The target was a bacterial DNA-binding protein, or possibly a single domain of one, and the binder was a nanobody of 115 residues.

Target sequence: MFTASDIIHSHTRANLLEDGDLVDVSALAREAGFKMPVAVTRAVWADCVAWSQDDTKRKHVPQDEQGRLWDVLFMARNFAARGGDANRVPFALHRVPREGRGHQARIVTLHMHIGPGDDAEPVITIMQPTED

Starting nanobody: QVQLQESGGGLVQAGGSLRLSCAASGSISSIRVMTWYRQAPGKQREWVATMFPNGKTKYASSVEGRFTLSRDNAKNTVYLQMNSLKPEDTAVYYCNLWTVVDEYWGQGTQVTVSS

Structure prediction before any mutation:
Amino acid sequence: MFTASDIIHSHTRANLLEDGDLVDVSALAREAGFKMPVAVTRAVWADCVAWSQDDTKRKHVPQDEQGRLWDVLFMARNFAARGGDANRVPFALHRVPREGRGHQARIVTLHMHIGPGDDAEPVITIMQPTED
Amino acid sequence: QVQLQESGGGLVQAGGSLRLSCAASGSISSIRVMTWYRQAPGKQREWVATMFPNGKTKYASSVEGRFTLSRDNAKNTVYLQMNSLKPEDTAVYYCNLWTVVDEYWGQGTQVTVSS
């Protein structure tokens, strides 16, 4: 349930992280070689990163969130070379979908966006193609 | 392998102008964030201005309104137009390039503003 105060806060990066609309993944991103802070959107987390013990049982594929997140970050890093002067770079990876009956990895396209954070520092947001 | 070369520094009287250039050579194959820093003798390196890949710019409060970033993508060059220069702007100016996973620095160019 959102209040007027929550609505006012939803536009800063700090508020998006606090509210869970963005998930900070900078620690693992640094291990993958990123030189700036990285977050993923809630939608990316839910589709490409989240994985429960129940998902393992249903899909018969053992995975975990750290491994799934690593795959996102590794592929984002590998596609970074194609950005040029664009602030939004598409990349692709295979992940086992949490939805449906299939248990095979399927391709998904994500976007890596670079822009200013709340203090003008460069930050990266990994998002779905349809997100702003 | 990317190399950055700054140019355009020099001696100028207070109130004057200079245009710094940072030319990148080699293969630039990723998202590019171009930043100018400066370092006066005995002081820590200070952020001056950043140009993001989409052309958006951000400036330190001490230079906003006086300094302007621009770029020429065909030449892989970023420019820092410095107007209304003050003695406090005296420093070595460094160009920095972030390419997501790599960071490159130029050698620096001296800017000296005399009163």

The site comprised two target loops, Gly33 to Met36 and Gly83 to Asn87, the helix bearing Arg77 and Ala80, and strands including Val89, Ile114, Pro116, Pro122 and Ile124. Residues are numbered sequentially along each chain, not by an antibody scheme. All structures and binding effects described here were computed, and none was measured. Each step made one or more swaps in the nanobody and was compared with the reference, the best design up to that point.

The first step changed arginine 32 to methionine in CDR1 and phenylalanine 52 to valine in CDR2, and computed binding went down. Met32 reached the target's Ile114, but the smaller Val52 lost the target's Pro122 while keeping Gly115 and Pro116. Poorer coverage of this nonpolar surface may have contributed, although the swaps were not separated.

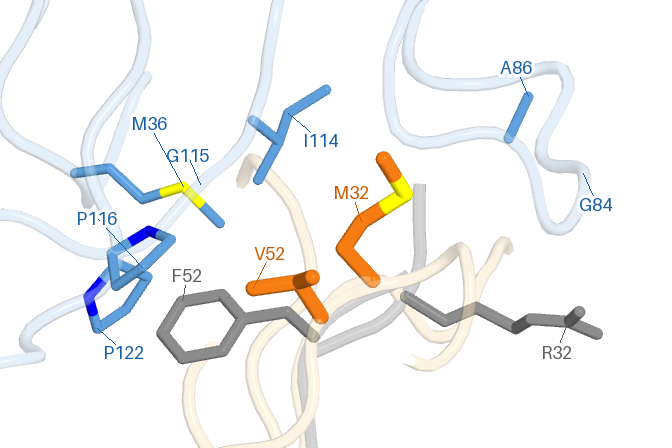
Arginine 32 to methionine and phenylalanine 52 to valine near target Ile114, Pro116 and Pro122, with old side chains gray, new ones orange and target residues blue. Only one of the repeated predictions is pictured each time, with dashes for its possible hydrogen bonds; the text follows the consensus of the predictions, so the two can differ.

Changing proline 53 to isoleucine in CDR2 gave a poorer predicted binder. Isoleucine added the target's Ala86 to the existing contacts with Asp85 and Asn87. However, the binder's Ile31 came away from the target's Val89 and Ile114, suggesting that the local gain cost nonpolar packing nearby.

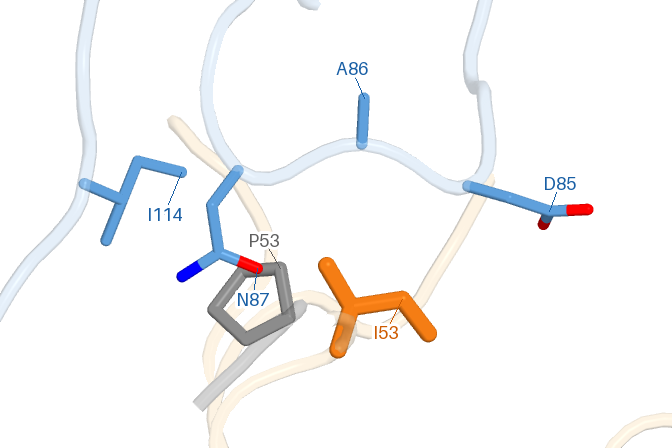
Proline 53 to isoleucine, beside target Asp85, Ala86 and Asn87.

Serine 30 to tyrosine in CDR1, with valine 101 to glutamine in CDR3, was predicted to be harmful. Serine had rested against the target's Ala81, whereas the bulky tyrosine only grazed that region. Gln101 kept the target's Arg77 but lost Gly33, so neither larger side chain found a new partner to hold.

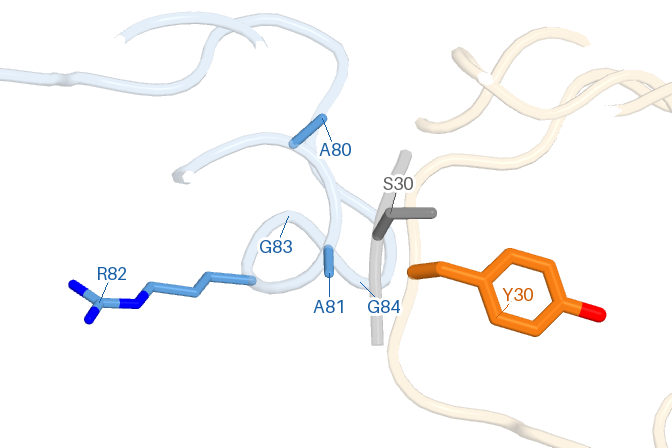
Serine 30 to tyrosine, near target Ala80, Ala81 and Gly84.

The next step combined isoleucine 31 to leucine in CDR1 with phenylalanine 52 to tryptophan and asparagine 54 to aspartate in CDR2. It was expected to enhance affinity and became the reference. Leu31 lost a backbone hydrogen bond to the target's Ala80 but packed against Ala80, Val89 and Ile114. The broader ring of Trp52 added the target's Ile114 to Gly115, Pro116 and Pro122. Where asparagine had merely touched the target's Asn87, Asp54 formed hydrogen bonds with it and with the Asp85 backbone. Any of the three swaps could have contributed.

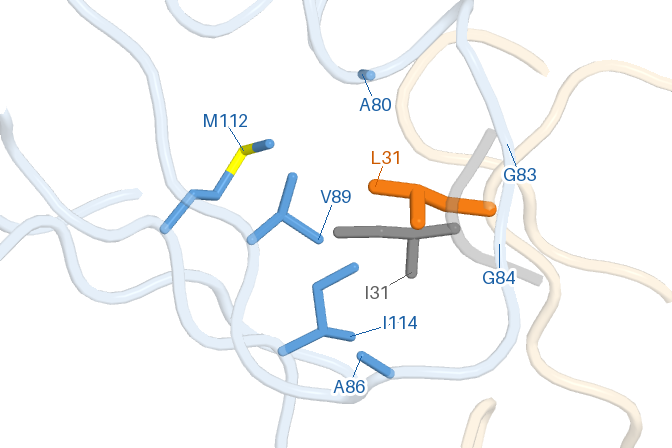
Isoleucine 31 to leucine, among target Ala80, Val89 and Ile114.

With proline 53 to leucine, computed binding fell sharply. Proline had lain against the target's Asp85, but the variant could not be placed reliably on the target, so no contacts were available to explain the fall.

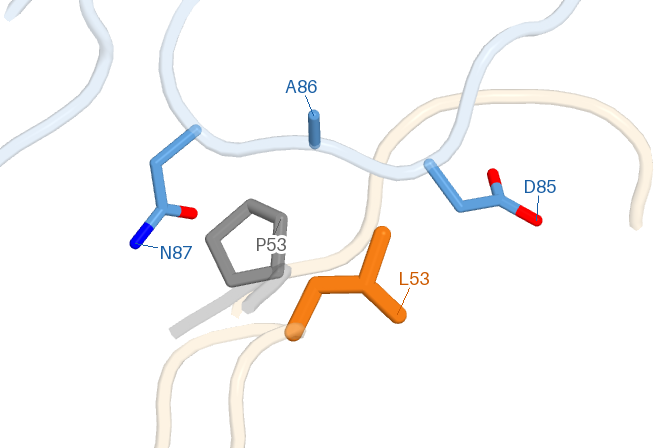
Proline 53 to leucine, with target Asp85, Ala86 and Asn87.

Aspartate 54 to asparagine, together with valine 101 to threonine, was predicted to be harmless but no improvement, and the reference stood. Asn54 lost the backbone bond to the target's Asp85 yet kept the bonds to Asn87, suggesting that a negative charge was not essential. Thr101, shaped like valine, retained the target's Arg77 without Gly33.

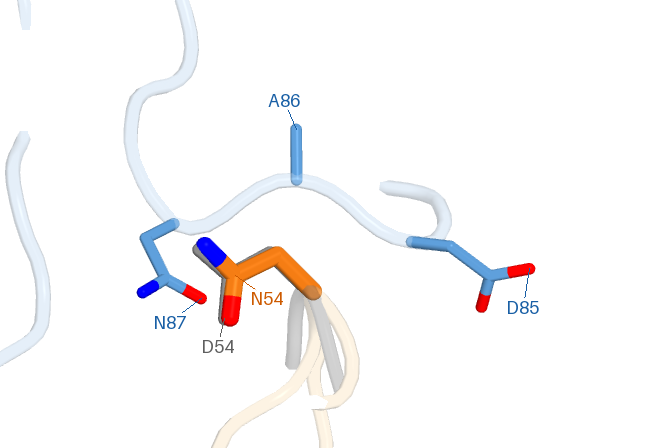
Aspartate 54 to asparagine, beside target Asp85 and Asn87.

Aspartate 54 to arginine, paired with valine 100 to glutamate in CDR3, was expected to reduce affinity greatly. Arg54 bonded to the target's Asp85 backbone but abandoned Asn87. Glu100 lost valine's backbone hydrogen bond with the target's Lys35 and put a charge against Phe34, Ala80 and Ile124. Shielding a carboxylate from water among nonpolar groups is usually costly, though either swap may have been responsible.

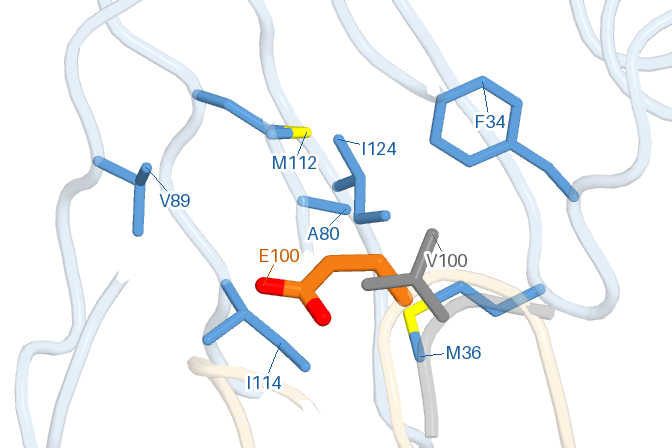
Valine 100 to glutamate, among target Phe34, Ala80 and Ile124.

Lysine 56 to serine in CDR2 produced a better predicted binder, which became the reference. Lysine had made no stable contact, and serine only brushed the target's Asn87. The contacts therefore did not explain the gain.

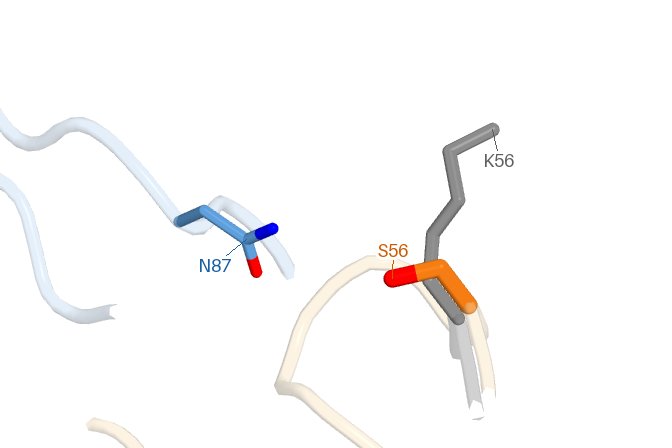
Lysine 56 to serine, near target Asn87.

Aspartate 54 to leucine was then combined with tryptophan 98 to glutamine and threonine 99 to isoleucine in CDR3, and the design was predicted to bind worse. Leu54 touched the target's Ala86 and Asn87 but lost the hydrogen bonds there. Gln98 kept the target's Pro122 while giving up Lys35 and Met36, which the tryptophan ring had covered. Position 99 remained peripheral.

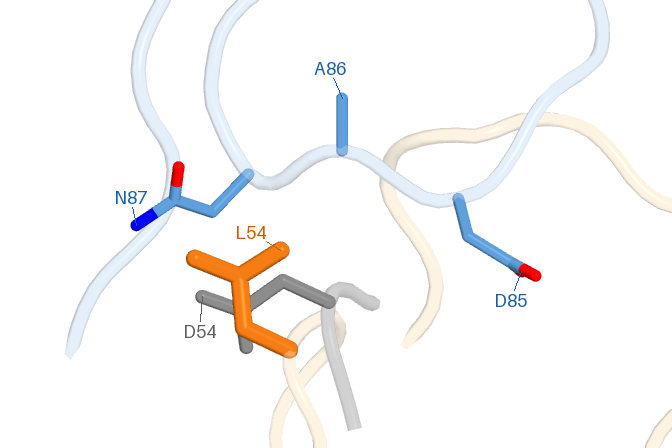
Aspartate 54 to leucine, beside target Ala86 and Asn87.

Proline 53 to phenylalanine, with threonine 99 to isoleucine, made a far poorer predicted binder. Both original residues had only skimmed the target, and the variant yielded no dependable binding geometry. The ring may have been too large to fit beside the target's Asp85 loop, but its effect was not isolated.

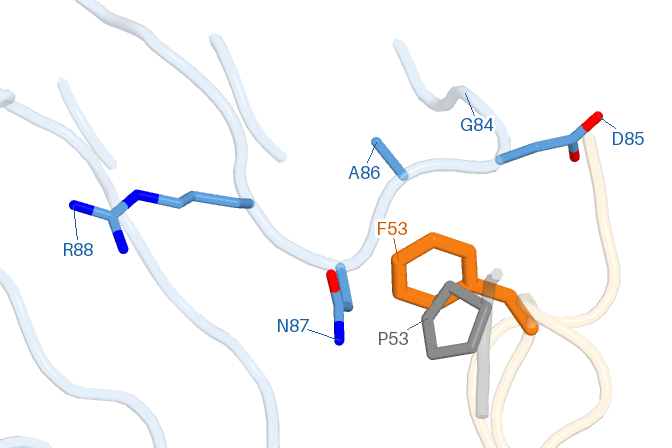
Proline 53 to phenylalanine, along target Gly84 to Arg88.

Three CDR3 swaps followed, tryptophan 98 to aspartate, valine 100 to methionine and aspartate 102 to glutamate, and computed binding went down. Asp98 held only the target's Met36, losing Lys35 and Pro122. Met100 kept the backbone bond to the target's Lys35 and reached Met36, Met112 and Ile114, but left Phe34. Position 102 stayed marginal. The extra reach of methionine perhaps failed to offset the missing ring.

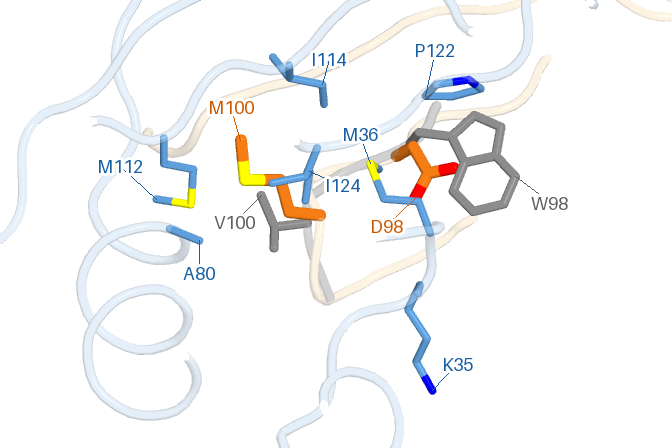
Valine 100 to methionine and tryptophan 98 to aspartate, near target Met36, Ile114 and Pro122.

Proline 53 to isoleucine, accompanied by valine 101 to threonine, was predicted to be helpful, and both were carried forward. Where proline had made only glancing contact, Ile53 packed against the target's Asp85, Ala86, Asn87 and Ile114, and its backbone bonded to Asn87. Thr101 again kept Arg77 and lost Gly33. Isoleucine had been unfavorable in the starting design, so its value probably depended on the accompanying swaps: this time the binder's residue 31 stayed on the target's Val89.

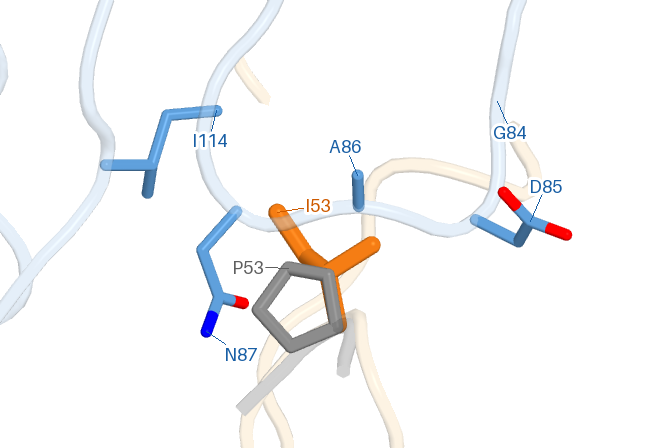
Proline 53 to isoleucine, with target Asp85, Asn87 and Ile114.

Threonine 50 to glutamine in CDR2 was predicted to bind much worse. Glutamine turned a faint contact with the target's Ala120 into a hydrogen bond to its backbone. Meanwhile, the binder's Ser30 lost its bond to the target's Gly84, and Leu31 left Ala80 and Gly83. The longer side chain may have shifted the nanobody enough to unseat CDR1.

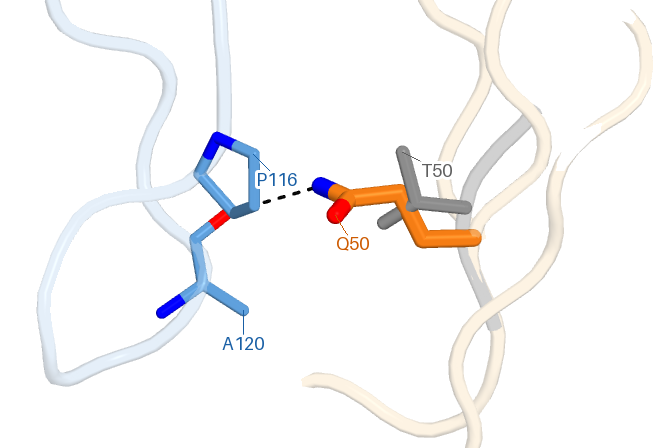
Threonine 50 to glutamine, near target Pro116 and Ala120.

Arginine 32 to asparagine, isoleucine 53 to proline and aspartate 54 to asparagine were together expected to reduce affinity. Position 32 had no lasting contact in either form, and Asn54 preserved the bonds to the target's Asn87. Pro53 lost isoleucine's packing and its backbone bond to Asn87, the likeliest source of the decline.

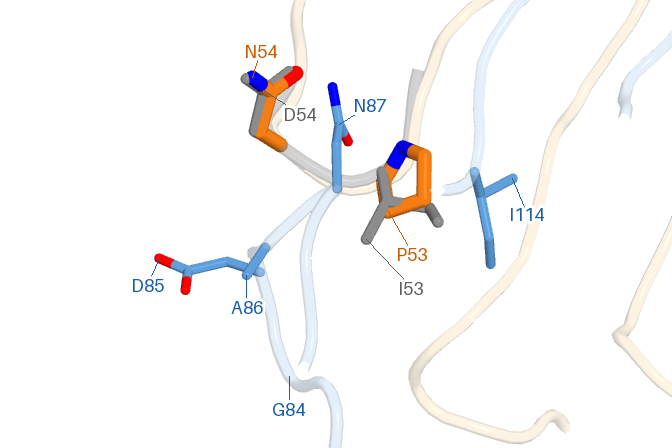
Isoleucine 53 to proline and aspartate 54 to asparagine, beside target Asp85, Asn87 and Ile114.

Leucine 31 to tyrosine was predicted to be very harmful. Leucine had nestled among the target's Ala80, Gly83, Gly84 and Val89, whereas tyrosine held no consistent contact. The binder's Ser30 also lost its bond to Gly84, suggesting that this hollow could not accommodate the ring.

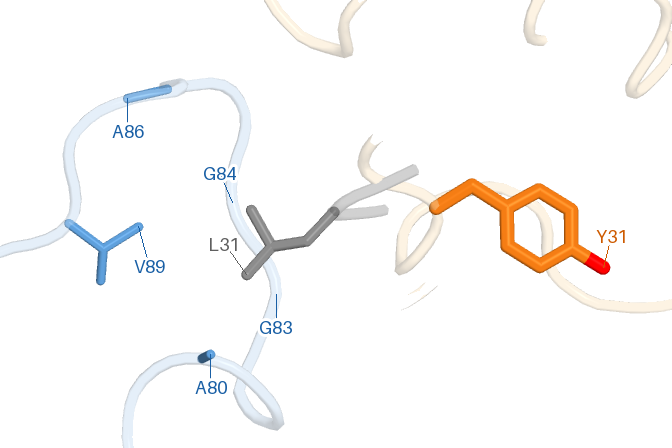
Leucine 31 to tyrosine, near target Ala80, Gly83, Gly84 and Val89.

The best design overall thus carried Leu31, Trp52, Ile53, Asp54, Ser56 and Thr101. It was predicted to bind far better than the starting nanobody, with a confidently modelled interface.

Final nanobody: QVQLQESGGGLVQAGGSLRLSCAASGSISSLRVMTWYRQAPGKQREWVATMWIDGSTKYASSVEGRFTLSRDNAKNTVYLQMNSLKPEDTAVYYCNLWTVTDEYWGQGTQVTVSS

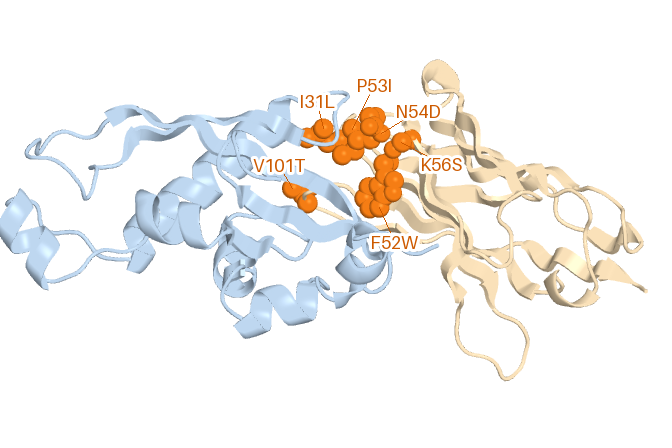
The final complex, with the target pale blue, the binder pale orange and side chains differing from the start as orange spheres.

The predictions favored a mainly nonpolar interface secured by a few hydrogen bonds. The binder's position 31 suited a medium aliphatic side chain against the target's Ala80 and Val89, and position 100 a compact nonpolar one against Phe34 and Ile124. Tryptophan was favored at 52, spanning the target's Ile114 to Pro116 and Pro122, and at 98, covering Lys35 and Met36. The target's Asn87 was best met by aspartate or asparagine at 54, alongside isoleucine at 53 once the other swaps were present. Serine was preferred to lysine at 56, and valine or threonine served at 101.

The predictions disfavored tyrosine at 31, glutamine at 50 and leucine at 53. On the less certain evidence of combined swaps, they also argued against aromatic rings at 30 and 53, a charge at 100, and smaller residues at 52 and 98. A new hydrogen bond or contact was no assurance of better computed binding when existing packing was lost.